# Shaping a nanobody against an SseB-like protein

The surface this nanobody covered, on a type III secretion system SseB-like protein from Actinomycetes, combined helices, strands and loops. Hydrophobic patches lay among charged side chains, and a stretch of target backbone was open to hydrogen bonding.

Target sequence: MAWRTTTDIREFLDAAGGFLRARPVDNTMLLTEAAYLEAFPDARDQLHGWWTGGGAFLQAPGHAPIVSLLPDEAWEPLAELLPGIPQLGVDARSVPRARSAWPGLTERLRIAVCRARPQKPVVGGRARTATTDDRDLLVSWYHELMAANPGDPSDLAYVVDFPLTYGGLTLWEVDGVPTAMAGRTPVIGGVTRVGASHGVHSEAAFAAACAEAATHADEVLVLTTDEDCEPLFERVRLGPWTNQ

Starting nanobody: QVQLQESGGGLVQAGGSLRLSCAASGHIQSILAMGWFRQAPGKEREFVGAIHSANGATSYADSVKDRFTISRDNAKNTVYLEMNNLKPEDTAVYYCAARVNLAESGGDFARRRYWGQGTQVTVSS

Residues are numbered sequentially along each chain, without an antibody numbering scheme. The binder's CDR3 loop made most of the starting contacts, while CDR2 rested on target G199 and V200, and framework residue F47 met target V122. Every structure and effect described here was computed from a prediction of the interface, and none was measured.

## 1. H52->F

The first substitution, H52->F, replaced a CDR2 histidine lying against target G199 and V200. Once it was in the sequence, predicted affinity was higher, and this design became the current lead.

Phenylalanine kept those neighbors and added target H198. Elsewhere, binder L32 met target A148, and binder S59 and A103 gained hydrogen bonds while G106 lost one. The nonpolar ring probably fitted this target loop more closely.

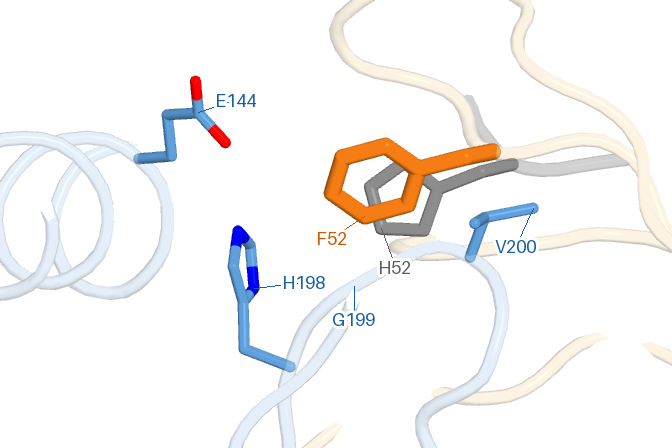
H52->F, with the old side chain in gray, the new one in orange, and target E144, H198, G199 and V200 in blue. The close-ups each come from a single predicted structure, whose polar contacts are dashed; the text follows the consensus of the predictions, so the two can differ.

## 2. S30->D

In CDR1, S30 only grazed target A148. Applied to the current lead, S30->D was predicted to strongly disfavor binding, and it was dropped.

No reliable pose emerged. Burying a new negative charge may have been costly, but the serine's faint contact did not explain so large a loss.

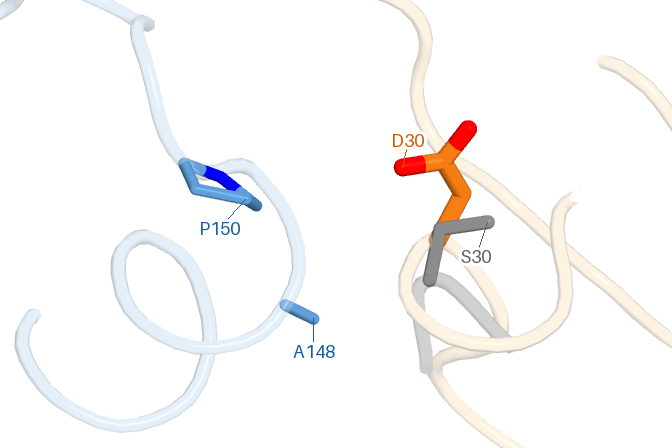
S30->D beside target A148 and P150.

## 3. G106->R and G107->E

This design replaced neighboring CDR3 glycines. G106 brushed target E33, H63, I66 and Y158, while the backbone of G107 hydrogen-bonded to target S154. Introducing G106->R and G107->E sharply decreased the computed affinity, so the lead stood.

The binder could not be placed with confidence. The loop may have needed glycine's small size or flexibility, though the pairing obscured each substitution's share.

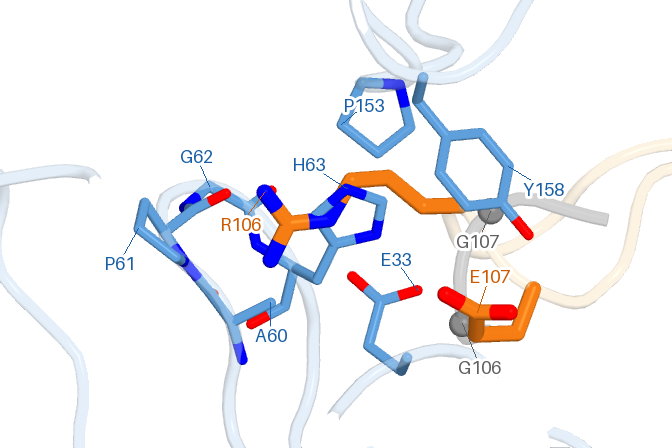
G106->R and G107->E laid onto the earlier design's pose, near target E33, H63, P153 and Y158.

## 4. G107->V

Here G107, with its backbone hydrogen bond to target S154, was changed alone. Against the current lead, G107->V was modelled as far weaker and was discarded.

Again the pose was uncertain. Glycine adopts backbone angles that branched valine resists, so the loop's shape plausibly depended on it. Losing this glycine could also account for the previous result.

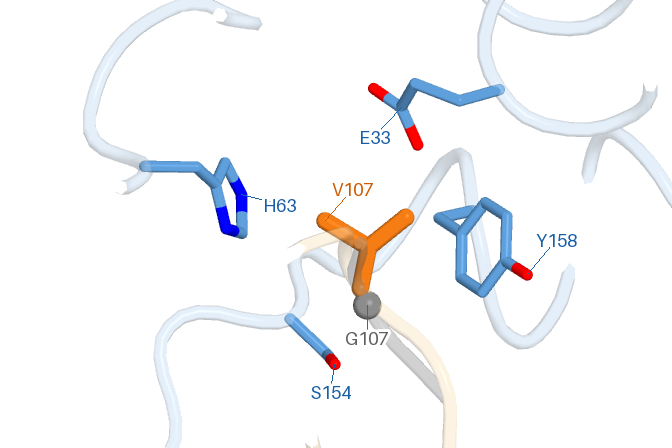
G107->V with target E33, H63, S154 and Y158.

## 5. A54->P

A54 in CDR2 made only glancing contact with target E144. The A54->P mutant was expected to bind more avidly than the current lead, and it took over, carrying F52 along.

Proline settled against target E144, and binder S59 moved its hydrogen bond from the backbone of target V200 to H201. The ring may have both filled a gap and steadied CDR2.

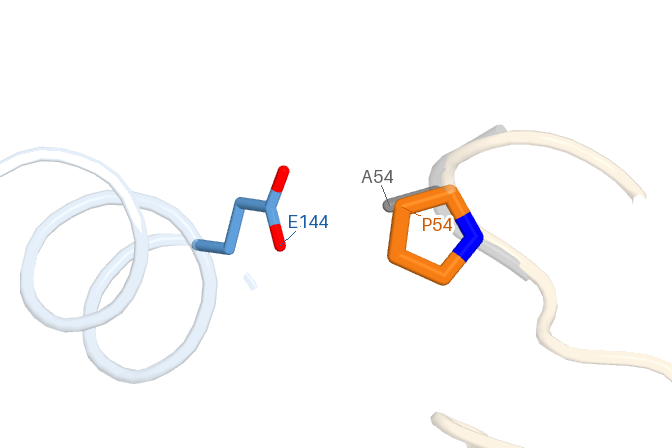
A54->P next to target E144.

## 6. L32->V and F109->W

Binder L32 in CDR1 rested on target A148, and F109 in CDR3 sat among target M146, D152 and A196. Under L32->V and F109->W together, predicted affinity moved downward, and neither was kept.

Valine nearly lost touch with A148. Tryptophan reached additionally to target S154 and V159 and hydrogen-bonded to D152. Either the shortened side chain or crowding by the larger ring could have been responsible.

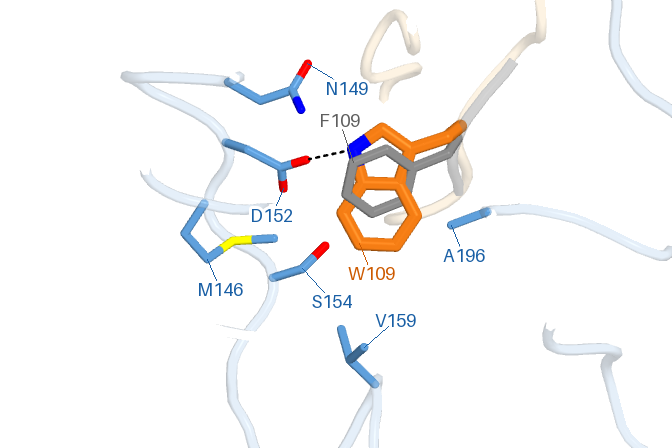
F109->W among target M146, N149, D152, S154, V159 and A196.

## 7. T58->W

T58 in CDR2 lay just within reach of target V200. With T58->W in the sequence, computed affinity was lower, and threonine stayed.

Tryptophan made the same marginal contact, so its bulk bought no new packing. The contacts offered no clear reason for the decline.

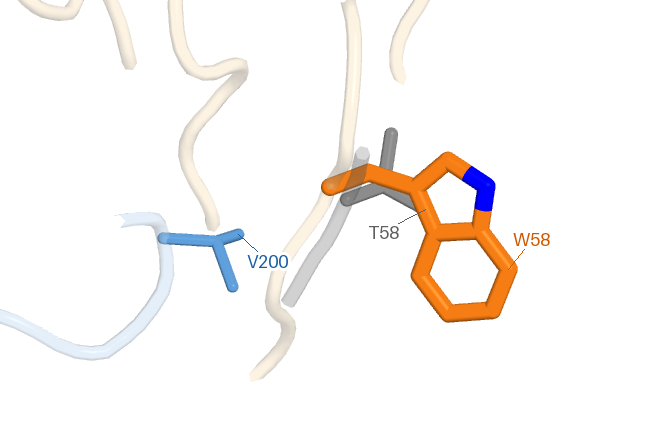
T58->W near target V200.

## 8. N101->V and E104->T

In CDR3, N101 touched target L145 and hydrogen-bonded to N149 and the backbone of S197, while binder E104 lay against target M29 and I111. Applied together, N101->V and E104->T favored binding in the prediction, and both joined the current lead.

Valine retained L145 and the backbone bond to N149 but gave up S197, while threonine kept only I111. Binder L32 also gained target H198, and binder A103 engaged N149. Less polar side chains may have suited these hydrophobic neighbors, but this design alone could not apportion the credit.

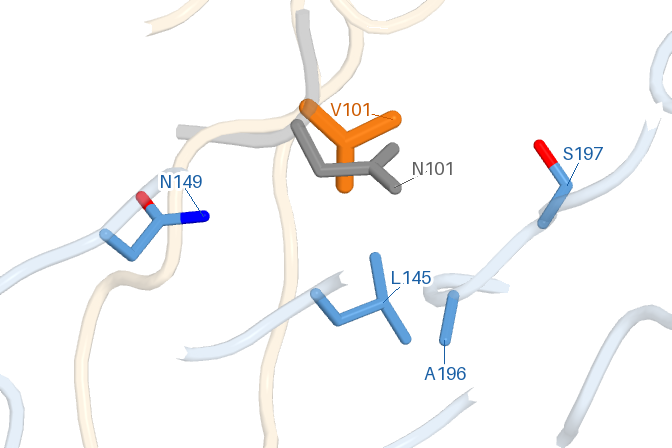
N101->V with target L145, N149, A196 and S197.

## 9. F52->L

Binder F52 spanned target H198, G199 and V200. Introducing F52->L decreased the modelled affinity, so phenylalanine remained.

Leucine held on to G199 alone. Being hydrophobic was apparently not enough, since a flat ring covered more of this loop than a shorter, branched chain could.

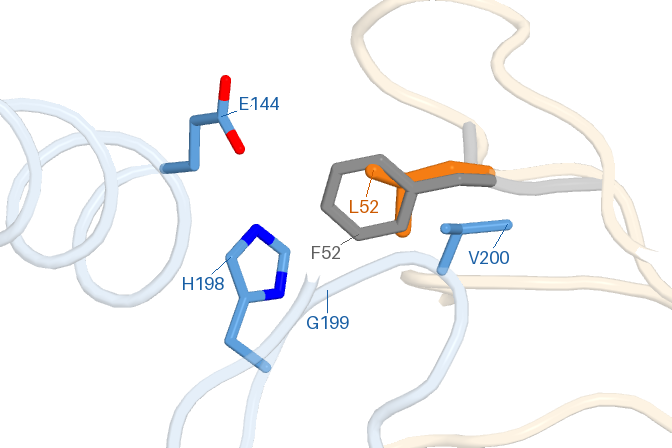
F52->L beside target E144, H198, G199 and V200.

## 10. A57->F

The methyl group of A57 in CDR2 sat against target V200. Compared with the current lead, A57->F gave far weaker predicted binding and was set aside.

Phenylalanine still contacted V200 and found no new partner. That left the loss unexplained, although there may have been room for only a small side chain.

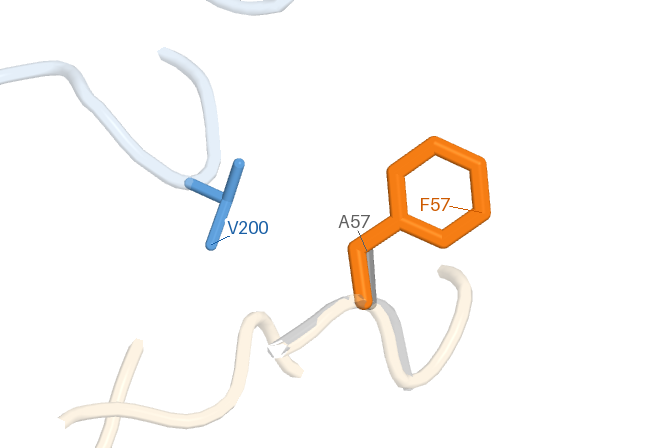
A57->F against target V200.

## 11. F109->V

In the current lead, F109 nestled among target M146, V159 and A196. The F109->V mutant was expected to bind much less avidly, and it went no further.

Valine reached only A196. Other contacts vanished too: binder L32 with target H198, binder V101 with target L145, and the hydrogen bond from binder A103 to target N149. The phenyl ring probably served as an anchor that held nearby parts of the binder in place.

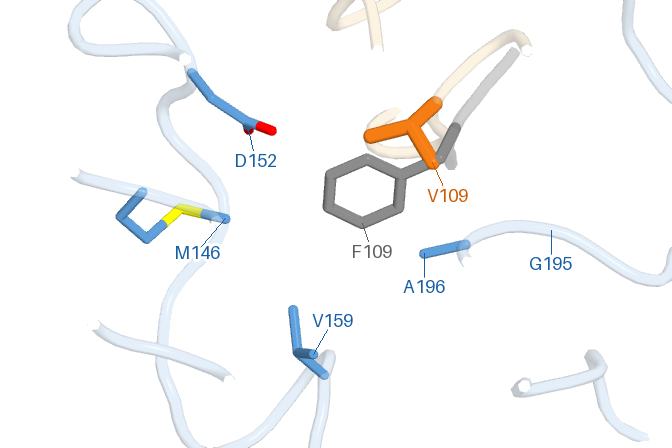
F109->V among target M146, D152, V159, G195 and A196.

## 12. F52->W

This design enlarged the binder ring lying across target H198, G199 and V200. Under F52->W, computed affinity moved steeply downward, and the lead was unchanged.

Tryptophan touched the same residues, so lost partners were not the explanation. Its double ring may have been too large to sit comfortably in the space phenylalanine occupied.

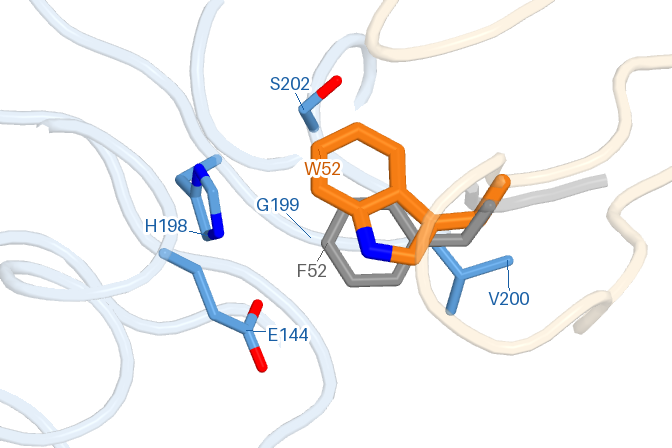
F52->W with target E144, H198, G199, V200 and S202.

## 13. D108->Y

D108 in CDR3 formed a salt bridge with target R193 and leaned on L223. Once D108->Y was in place, predicted affinity was about the same, and the lead kept aspartate.

Tyrosine exchanged the salt bridge for packing against target M29 and I111, while retaining L223. Nearby, binder T104, S105 and G107 gained hydrogen bonds, though T104 left target I111. The gains and losses seem to have roughly cancelled.

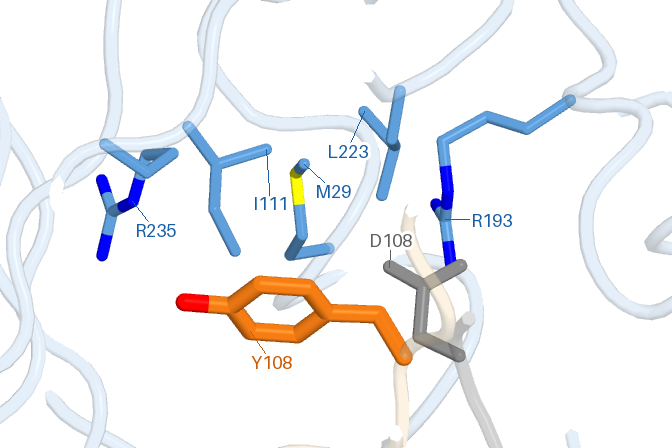
D108->Y near target M29, I111, R193, L223 and R235.

## 14. V101->N

Binder V101 touched target L145 and bonded through its backbone to N149. V101->N restored the original residue while leaving T104 in place. Applied to the current lead, it was essentially binding-neutral in the prediction, and valine stayed.

Asparagine kept those contacts, recovered its bond to the backbone of target S197 and also met A196. Since either residue served at position 101, the gain in design 8 most likely came from E104->T, perhaps by removing a charge beside hydrophobic target M29 and I111.

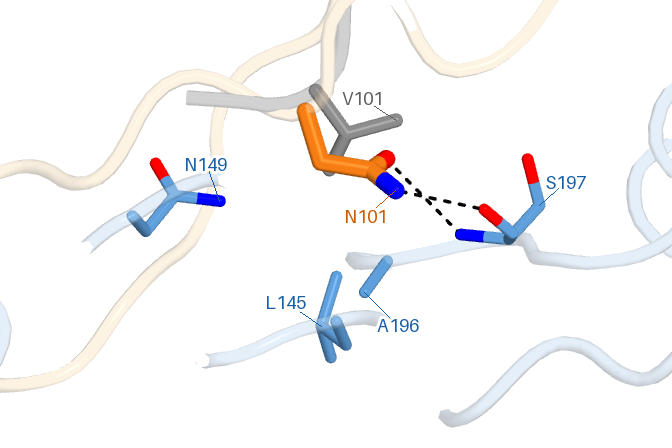
V101->N with target L145, N149, A196 and S197.

## 15. R113->Y

R113 in CDR3 made a salt bridge with target E203 and a backbone hydrogen bond to D226. Introducing R113->Y decreased the predicted affinity, and arginine was retained.

Tyrosine hydrogen-bonded to E203, but the charge pairing and the bond to D226 were gone. A neutral hydroxyl was probably a poor substitute for a positive charge on this acidic patch.

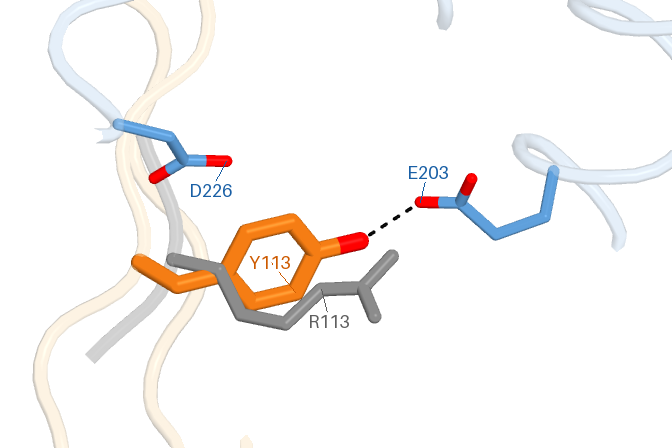
R113->Y beside target E203 and D226.

## 16. F52->Y

F52->Y added a hydroxyl to the binder ring covering target H198, G199 and V200. Next to the current lead, its modelled binding was far weaker, and it was not adopted.

Tyrosine preserved the packing and even added hydrogen bonds to target E144 and H198, so the contacts did not account for the drop. Possibly those bonds failed to repay the cost of stripping water from the hydroxyl and fitting it into a tight space.

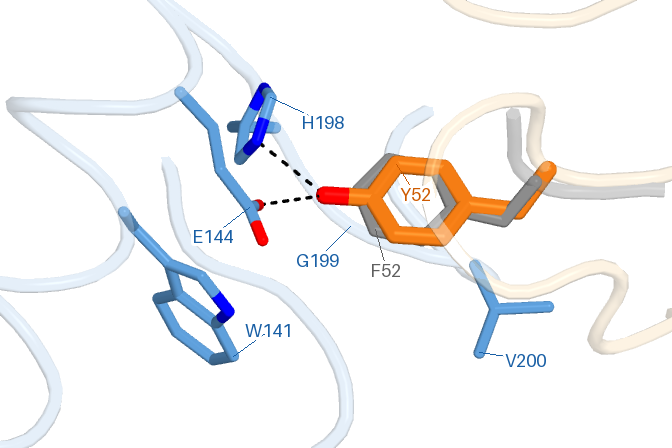
F52->Y with target W141, E144, H198, G199 and V200.

## 17. A110->L

A110 in CDR3 was tucked against target I111 and L223. The A110->L mutant was expected to bind far less avidly than the current lead, so alanine stayed.

Leucine added contacts with target T224 and T225, but neighboring binder R111 lost its backbone hydrogen bonds to target L223 and T224. The larger side chain likely wedged the paired backbones apart.

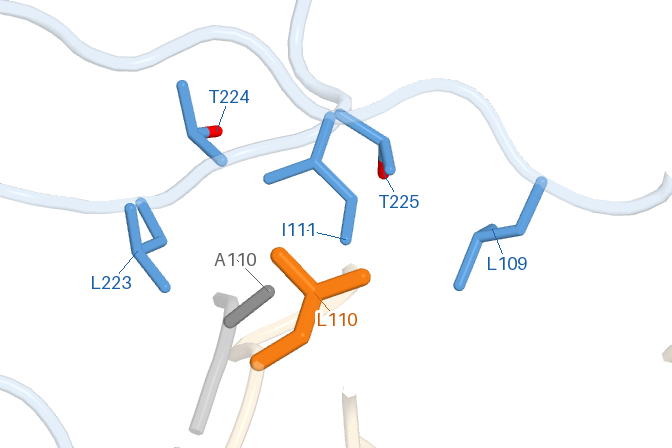
A110->L among target L109, I111, L223, T224 and T225.

## The final design

The best design was design 8, carrying H52->F, A54->P, N101->V and E104->T. It was predicted to bind far better than the starting nanobody, with a confidently modelled interface.

Final sequence: QVQLQESGGGLVQAGGSLRLSCAASGHIQSILAMGWFRQAPGKEREFVGAIFSPNGATSYADSVKDRFTISRDNAKNTVYLEMNNLKPEDTAVYYCAARVVLATSGGDFARRRYWGQGTQVTVSS

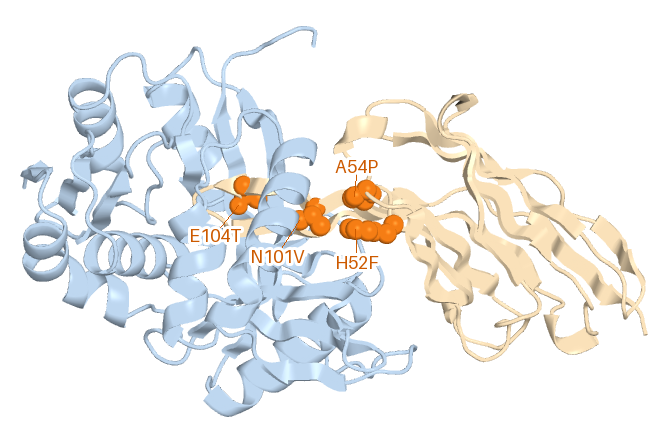
The whole final complex, with the target in pale blue, the binder in pale orange, and side chains that differ from the start as orange spheres.

## What this target wants from a binder

In CDR3, the predictions favor phenylalanine at binder position 109, seated against target M146, V159 and A196. They also favor a small alanine at 110, which appears to let the backbone of binder R111 pair with target L223 through T225. Binder R99, R111 and R113 supply positive charge around target E203, although only R113 was tested. Threonine seems preferable to glutamate at binder position 104, while 101 accepts valine or asparagine and 108 accepts aspartate or tyrosine.

In CDR2, the predictions favor phenylalanine at 52 across target H198 through V200, ahead of histidine and leucine and far ahead of tyrosine and tryptophan. Proline suits binder position 54, beside target E144.

The predictions argue against bulky residues at binder positions 57, 58 and 110, aspartate at 30, and replacing G107. Across this surface, they favor side chains that fit the available space over those that simply make more contacts.